Antibody Fv design against a bacterial YCII-related domain-containing protein

The target is a bacterial YCII-related domain-containing protein: MEYYILKYKPISTYLEERGKYRNEHLKLAEIAAEDGSLVLGGAMEDPADEALLVFRAESKEAVKSFAENDPYVQNGLIEKWEVRKWNVVIGSCFDG

The starting Fv, with heavy (HC) and light (LC) chains each numbered sequentially: VH: EVTLKESGPALVKPTQTLTLTCTFSGFSLSTDRGAYGWIRQPPGKALEWLANIRWNDRKKYNPSLKNRLTISKDTSKNQVVLTMTNMDPVDTATYYCARSHFSAPNVWGQGTMVTVSS VL: DIQMTQSPSSLSASVGDRVTITCLASEDVYNFLAWYQQKPGKAPKLLIYAAHTLKSGVPSRFSGSGSGTDYTLTISSLQPEDFATYYCQQGGLYSSTFGGGTKVEIK

The two are predicted to dock like this:
Amino acid sequence: MEYYILKYKPISTYLEERGKYRNEHLKLAEIAAEDGSLVLGGAMEDPADEALLVFRAESKEAVKSFAENDPYVQNGLIEKWEVRKWNVVIGSCFDG
Amino acid sequence: EVTLKESGPALVKPTQTLTLTCTFSGFSLSTDRGAYGWIRQPPGKALEWLANIRWNDRKKYNPSLKNRLTISKDTSKNQVVLTMTNMDPVDTATYYCARSHFSAPNVWGQGTMVTVSS
Amino acid sequence: DIQMTQSPSSLSASVGDRVTITCLASEDVYNFLAWYQQKPGKAPKLLIYAAHTLKSGVPSRFSGSGSGTDYTLTISSLQPEDFATYYCQQGGLYSSTFGGGTKVEIK
């Protein structure tokens, strides 16, 4: 298991448009959180111009699959998304 | 490498309580942040999910069997335990334990066959 | 409670054939859909999870597609070792459900 960062760059109207998809998006995220696959997820504030989702996964492909199946991505609310492996060395959620 | 091993009785009489133990090797339940569960398969039939327990002790049960099932963890022994009450011949199956990731059981034990018979 | 309808229940195919197996969920499963291969006397082996993600070590001839309620496992060129029973599985917030299985037999 490795750590990965999924970074979202939302469109400028994201906060106005997300309401139609938000319940399904949060359900997807909550399912991934249930077994520790999604460790933390959230959007920046002032402005909400990025979101970070921290995953534990076997591969980058699993995290890309999450993004590709996200209603926010599928409905064009995310301008750009990227998955990068994160070399975690320290943290209260880190097992060493 | 992560491995899982089921243990328990091969034969149970009707009405008795079944207790199955899954022992984990290759990681510690005290530090792992996974979900662990049980699946069974009657001979020649499909897989049936029974229960999961999370690292933070939250539990989920198959709704049709909920009143008969209890799942627990013993982190000091690196074990997950399933109990199933009021066993019946229709509960004859191979019982598997598994560790899930992205809501999919991805590491399975070899399974243990439990026969319910007089 | 989410029901999974898997079809066909069995099929016969030759080595080299393209094989497709479908799985229909009674409601959206948010792509938390997995595919398993099981050979007699063995535990199931995970092939695909998160609808499309190939498990490490699984041959690239296996692929998953679909979204929402409709999902498909494809074997692009069937090999002798692929004759087995295949199951789909959904994992949701409250429960998990397996399909009825598809037995793939040699023609």
């Amino acid at each position: 298991m490795e750590y990965y960062i999924l970074k979202y760059k939302p469109i400028s109207t994201y906060l106005e448009e997300r309401g139609k998809y938000r319940n399904e998006h949060l359900k997807l995220a909550e399912i991934a959180a249930e077994d520790g696959s999604l460790v933390l997820g959230g959007a920046m504030e002032d402005p909400a111009d990025e979101a970070l989702l921290v995953f534990r996964a076997e591969s980058k492909e699993a995290v890309k699959s999450f993004a590709e199946n996200d209603p926010y991505v599928q409905n064009g609310l995310i301008e750009k998304w990227e998955v990068r492996k994160w070399n975690v060395v320290i943290g209260s959620c880190f097992d060493g | 490498e992560v491995t899982l091993k089921e243990s328990g009785p091969a034969l149970v009489k009707p009405t008795q309580t079944l207790t199955l133990t899954c022992t984990f090797s290759g990681f510690s339940l005290s530090t792992d942040r996974g979900a662990y569960g049980w699946i069974r398969q009657p001979p020649g039939k499909a897989l049936e999910w029974l229960a999961n327990i999370r690292w933070n002790d939250r539990k989920k049960y198959n709704p049709s069997l909920k009143n008969r099932l209890t799942i627990s963890k013993d982190t000091s022994k690196n074990q997950v335990v399933l109990t199933m009450t009021n066993m019946d011949p229709v509960d004859t199956a191979t019982y598997y334990c598994a560790r899930s990731h992205f809501s999919a059981p991805n590491v399975w034990g070899q399974g243990t066959m439990v026969t319910v018979s007089s | 409670d989410i029901q999974m309808t898997q079809s066909p229940s069995s099929l016969s195919a030759s080595v080299g054939d393209r094989v497709t197996i479908t799985c229909l969920a009674s409601e959206d499963v948010y792509n938390f859909l997995a595919w398993y291969q099981q050979k007699p006397g063995k535990a199931p082996k995970l092939l695909i999870y998160a609808a499309h993600t190939l498990k490490s070590g699984v041959p690239s001839r296996f692929s998953g597609s679909g979204s929402g309620t409709d999902y498909t496992l494809t074997i692009s060129s069937l090999q002798p070792e692929d004759f087995a029973t295949y199951y789909c599985q959904q994992g949701g917030l409250y429960s998990s459900t397996f399909g009825g299985g598809t037995k793939v037999e040699i023609k």

All structures and binding outcomes here are computed predictions, not measurements.

1. The first step is HC His101Trp with LC Phe32Tyr/Tyr49Gly. His101 touches target Met1, Ser37, Arg56 and Ala57; Phe32 rests against target Leu28, Ile31 and Ala32; Tyr49 meets target Glu58 and Ala62. The variant is a poorer predicted binder, so the start remains the running best. It cannot be placed reliably on the target, leaving the cause unknown.

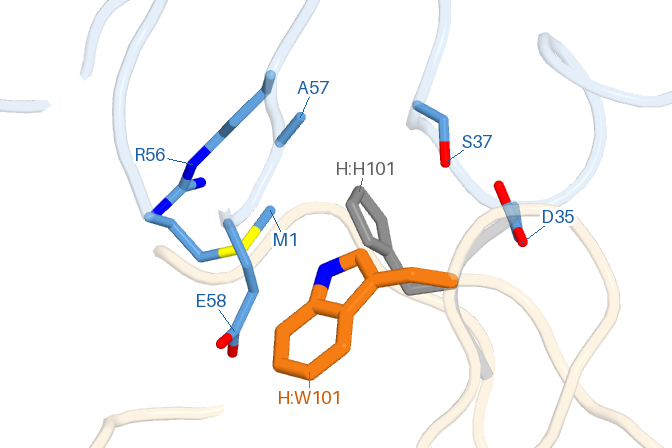
HC His101Trp near target Met1, Ser37 and Ala57, with the old side chain gray, the new one orange and target residues blue. Dashes in these pictures mark polar contacts in a single prediction; the description keeps to bonds found in a majority of the models.

2. Next come HC Arg33Pro/Ser103Met and LC Thr53Val/Tyr94Lys. Ser103 hydrogen-bonds through its backbone to target Asp35, Arg33 and Thr53 only graze the target, and Tyr94 has no lasting contact. The calculation favors this set, which becomes the running best. Met103 adds packing against target Ile31, Glu34 and Asp35, Val53 meets target Glu61, and Pro33 contacts target Gly36 and Arg56. Added nonpolar packing may help, though this step isolates no swap.

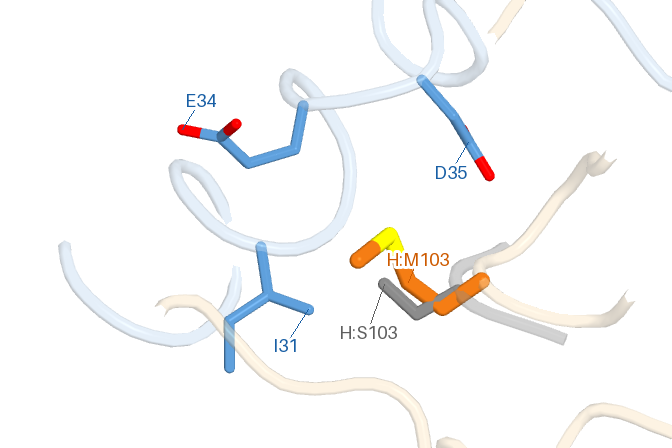
HC Ser103Met beside target Ile31, Glu34 and Asp35.

3. HC Ala35Lys/Arg54Asn accompanies LC Lys55Arg. Ala35 touches target Asp35, while Arg54 and Lys55 form salt bridges with target Glu34 and Glu58, respectively. The swaps are predicted to strengthen binding and are carried forward. Lys35 and Arg55 keep their predecessors' contacts, and Asn54 holds only the backbone of target Glu34. HC Thr31 and Trp55 gain hydrogen bonds to target Asp95 and Ala33, so the loops may settle better.

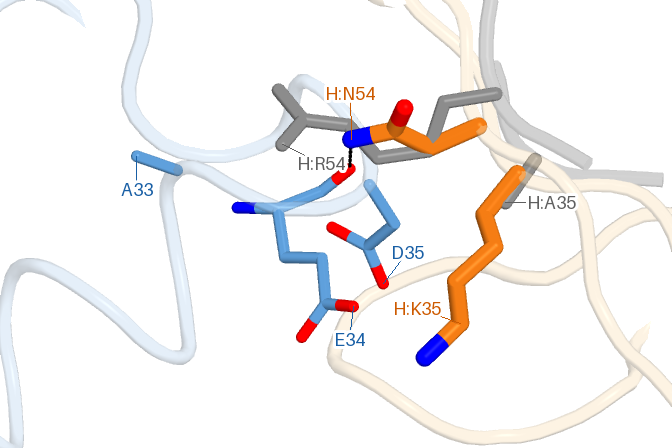
HC Ala35Lys/Arg54Asn with target Ala33, Glu34 and Asp35.

4. HC His101Glu replaces a ring lying against target Met1 and Ala57. This design is predicted to bind much more weakly and is dropped. Glu101 keeps those contacts and hydrogen-bonds to the backbone of target Glu58, but brings two negative charges together. Repulsion is a plausible cost in this setting.

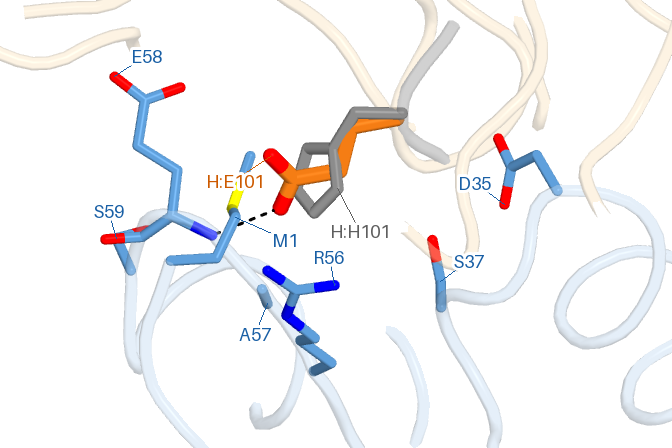
HC His101Glu among target Met1, Ala57 and Glu58.

5. This step combines HC His101Glu/Met103Ala with LC Tyr30Lys/Val53Thr. On the target, His101 contacts Met1 and Ala57; Met103 covers Ile31 and Asp35; Tyr30 engages Glu24, Lys27, Leu28 and Asn69; Val53 touches Glu61. The calculation strongly disfavors the combination. Glu101 again approaches target Glu58, Ala103 keeps only a backbone bond, Lys30 nearly loses contact, and Thr53 turns to target Ser65. Repulsion and lost packing could both contribute.

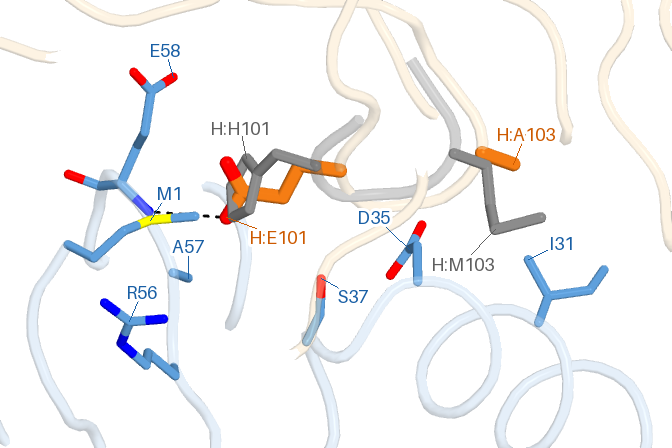
HC His101Glu/Met103Ala with target Ile31, Asp35 and Glu58.

6. In HC Asp32Glu/Lys60Tyr/His101Glu, the outgoing Asp32 pairs with target Arg56, Lys60 brushes target Glu34, and His101 meets target Met1 and Ala57. The set is predicted to impair binding and is not kept. Glu32 preserves the salt bridge and Tyr60 hydrogen-bonds to target Glu34, perhaps partly offsetting the closeness of Glu101 to target Glu58.

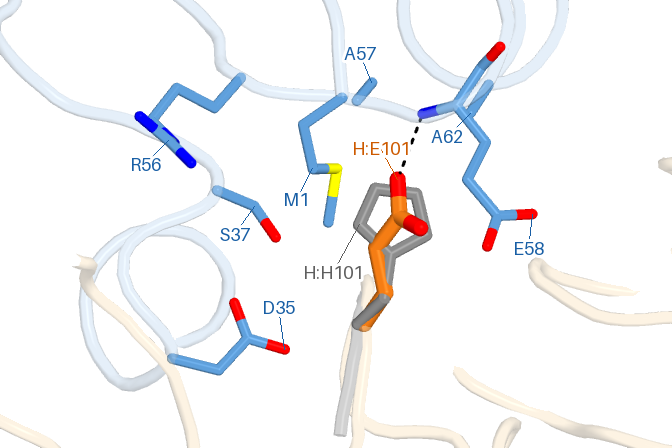
HC His101Glu near target Met1, Arg56 and Glu58.

7. HC Trp55His changes a residue that hydrogen-bonds to the backbone of target Ala33. Predicted binding is about the same, and the running best stands. The smaller histidine only skims target residues 33 to 36, suggesting that the lost bond contributes little.

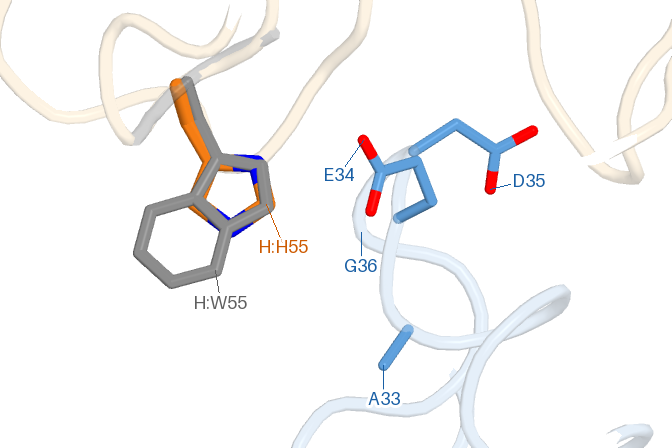
HC Trp55His beside target Ala33, Glu34, Asp35 and Gly36.

8. HC Trp55His/Ser100Asn/Phe102Ile is paired with LC His52Leu. Trp55 bonds to target Ala33, Phe102 nestles against target Ser37, Phe55 and Ala62, and Ser100 and His52 make glancing contacts. The result is a much poorer predicted binder. Ile102 lies toward target Ile31 and Ala32, giving up Phe55, Ala62 and the backbone bond to Ser37, while the other new residues hardly engage. Losing the phenyl ring is a likely cause, though it is one change among four.

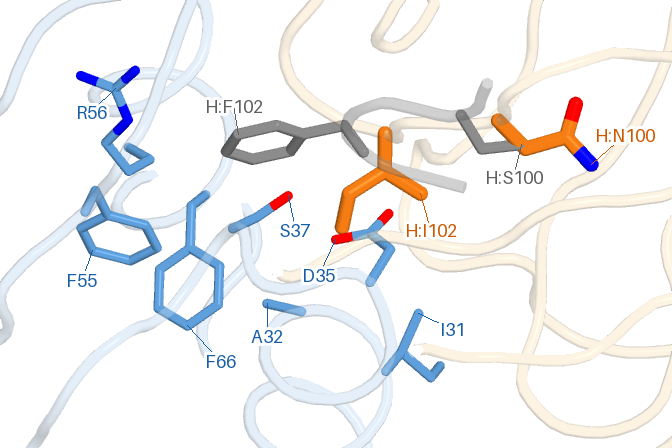
HC Ser100Asn/Phe102Ile with target Ile31, Asp35, Ser37 and Phe55.

9. LC Ser96Trp enlarges a CDR-L3 residue that has no stable contact with the target. The swap is predicted to improve binding and joins the running best. Trp96 makes no stable contact either, but HC Trp55 now lies against target Glu34, Asp35 and Gly36, while HC residues 31 to 33 lose contacts. The effect appears indirect, perhaps through repositioning of neighboring loops.

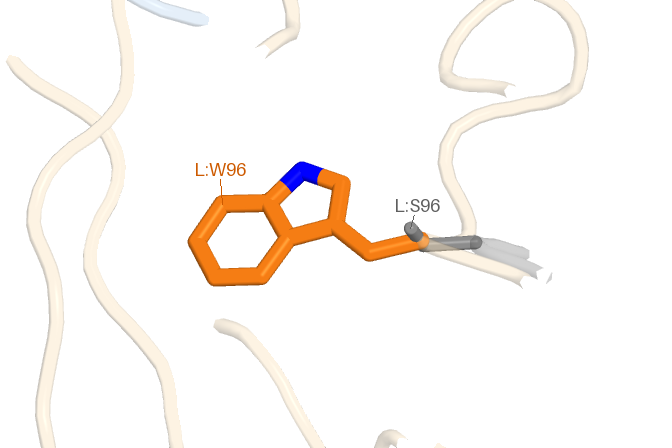
LC Ser96Trp, with no target residue near enough to draw.

10. The swaps are HC Asn54Asp/Asn106Gln and LC Phe32Val/Val53Ser. Asn54 and Asn106 hydrogen-bond to target Glu34 and Glu58, respectively; Phe32 touches target Ile31, and Val53 target Glu61 and Ala62. Together they are predicted to weaken binding greatly. Asp54 puts negative charge beside target Glu34, Gln106 disengages, and Ser53 trades packing for a bond to target Ser65, while Val32 still reaches target Ile31. Charge repulsion and lost contacts probably share the blame.

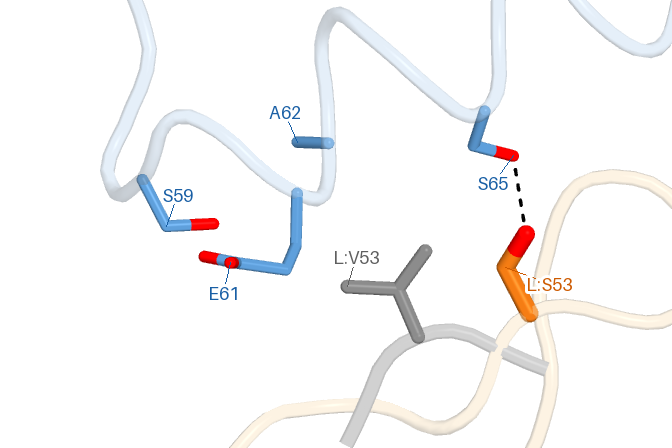
LC Val53Ser near target Glu61, Ala62 and Ser65.

11. HC Ser30Ala/Pro33Arg/His101Glu/Met103Ala spans two loops. Ser30 and Pro33 now have little or no contact; His101 sits against target Met1, Ala57 and Glu58, and Met103 against target Ile31, Glu34 and Asp35. The calculation shows no clear preference, so the running best stays. Arg33 gains a backbone bond to target Gly36, yet Glu101 still neighbors target Glu58 and Ala103 sheds packing. The contacts do not explain this tolerance, and any cost of those two swaps evidently depends on context.

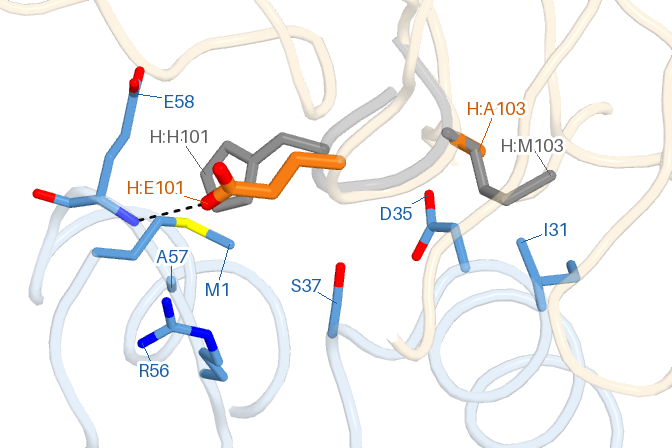
HC His101Glu/Met103Ala among target Met1, Ile31, Asp35 and Glu58.

12. HC Lys35Arg/Met103Asn/Asn106Ala comes with LC Phe32Val. Lys35 now forms a salt bridge with target Glu34, Asn106 bonds to target Glu58, and Met103 and Phe32 both lean on target Ile31. This variant is strongly disfavored by the calculation. Arg35 retains the bridge and Val32 its contact, but Asn103 exchanges packing against target Ile31 for a bond to its backbone, and Ala106 loses contact. Thinner nonpolar cover and the missing bond to target Glu58 are possible reasons.

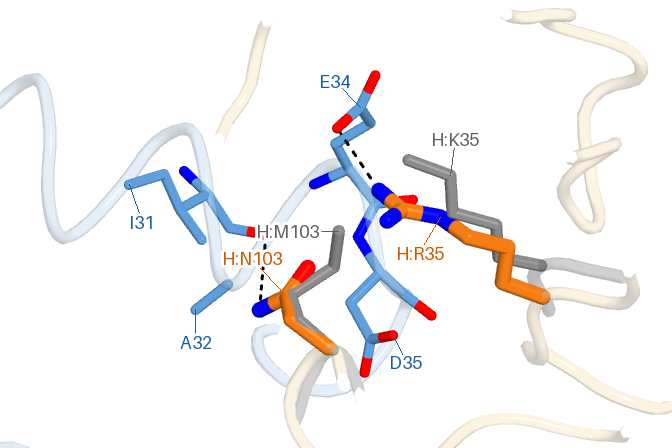
HC Lys35Arg/Met103Asn beside target Ile31, Glu34 and Asp35.

13. HC Pro33Trp alters a CDR-H1 residue that only brushes target Asp35, Gly36 and Arg56. Predicted binding is essentially unchanged, and proline stays. Trp33 reaches target Tyr3, Val39 and Cys93 and makes a backbone bond to Gly36, while HC Trp55 trades packing for hydrogen bonds. Gains and losses may cancel.

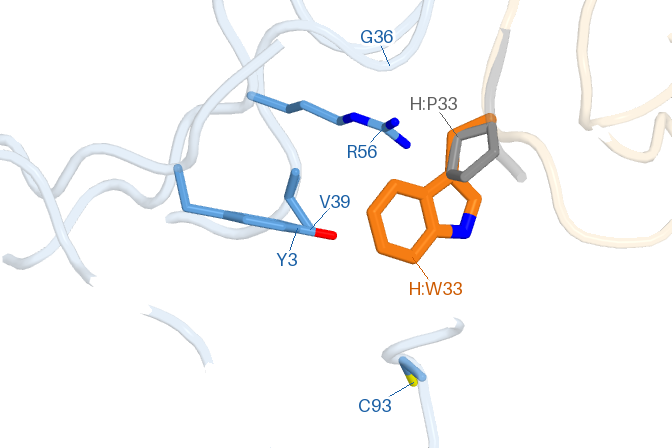
HC Pro33Trp with target Tyr3, Gly36, Val39 and Cys93.

14. LC Val53Thr replaces a methyl with a hydroxyl in a CDR-L2 side chain resting on target Glu61 and Ala62. The design is predicted to bind far more weakly. Thr53 holds no steady contact, and the Fv shifts on the target. Because the two residues are similar in size, polarity is the likely problem.

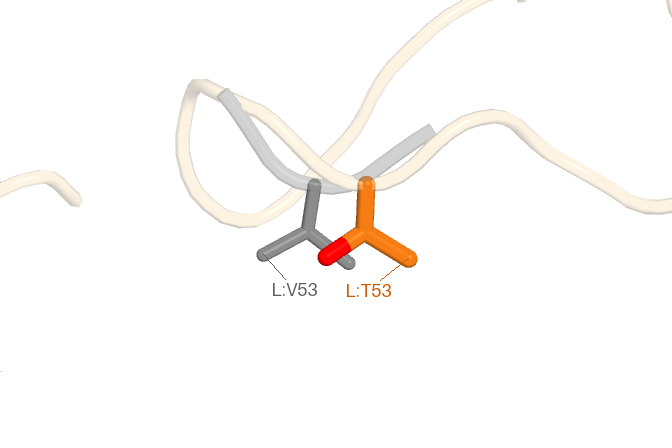
LC Val53Thr, with the old binder overlaid on the new pose and no target residue near enough to draw.

15. HC Phe102Ser removes the CDR-H3 ring that meets target Ser37, Phe55 and Ala62. The swap is predicted to impair binding severely. Ser102 keeps the backbone hydrogen bonds to target Asp35 and Ser37 but none of the packing. As in step 8, the ring itself seems to matter.

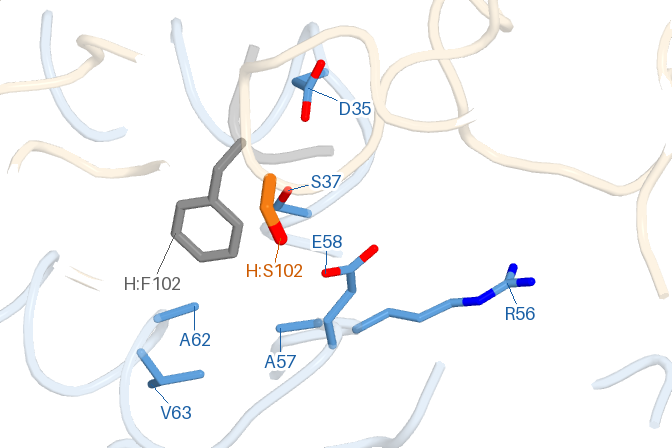
HC Phe102Ser near target Asp35, Ser37 and Ala62.

16. HC Lys35Ala/His101Glu/Met103Ser is joined by LC His52Asn. On the target, Lys35 pairs with Glu34, His101 touches Met1, Ala57 and Glu58, Met103 covers Ile31, Glu34 and Asp35, and His52 grazes Ser65. A far poorer predicted binder results. Asn52 gains a bond to target Ser65, but Ala35 lacks the salt bridge, Ser103 lacks the packing, and Glu101 sits near target Glu58. These costs probably accumulate.

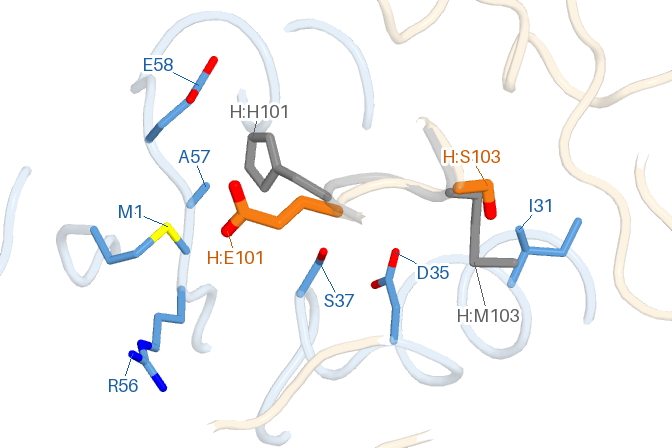
HC His101Glu/Met103Ser with target Met1, Ile31, Asp35 and Glu58.

The best design overall comes from step 9 and is a far better predicted binder than the start, with a confidently modelled interface. It carries HC Arg33Pro/Ala35Lys/Arg54Asn/Ser103Met and LC Thr53Val/Lys55Arg/Tyr94Lys/Ser96Trp.

Its sequence is: VH: EVTLKESGPALVKPTQTLTLTCTFSGFSLSTDPGKYGWIRQPPGKALEWLANINWNDRKKYNPSLKNRLTISKDTSKNQVVLTMTNMDPVDTATYYCARSHFMAPNVWGQGTMVTVSS VL: DIQMTQSPSSLSASVGDRVTITCLASEDVYNFLAWYQQKPGKAPKLLIYAAHVLRSGVPSRFSGSGSGTDYTLTISSLQPEDFATYYCQQGGLKSWTFGGGTKVEIK

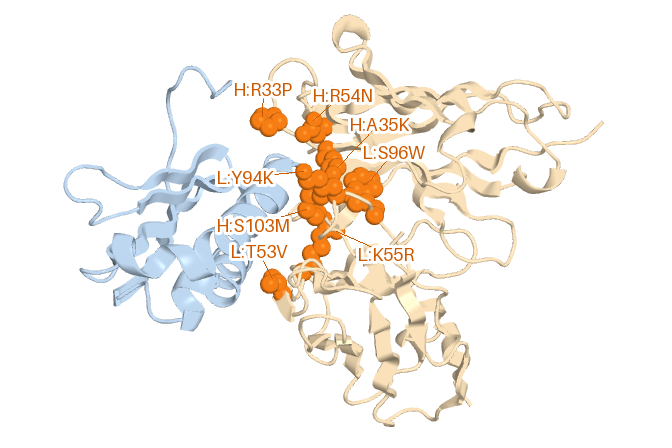
The final complex, with the target pale blue, the binder pale orange and side chains that differ from the start as orange spheres.

The predictions most clearly favor an aromatic ring at HC 102 against target Ser37, Phe55 and Ala62, a nonpolar valine at LC 53 against target Glu61 and Ala62, and tryptophan at LC 96, away from direct contact. A single swap supports each. Methionine at HC 103 and phenylalanine at LC 32, both over target Ile31, have support only from combined swaps.

The favored design also meets the target's acidic residues with positive or neutral polar partners, none tested alone. HC Lys35, Asn54 and Arg58 and LC Lys94 surround target Glu34, while HC Asn106 and LC Arg55 engage target Glu58. HC 33 and HC 55 appear more tolerant of change.

The calculations argue against small polar residues at HC 102 and LC 53, and generally against placing acid beside acid. Histidine is the safer choice at HC 101, where glutamate accompanies weaker predicted binding in every setting but one.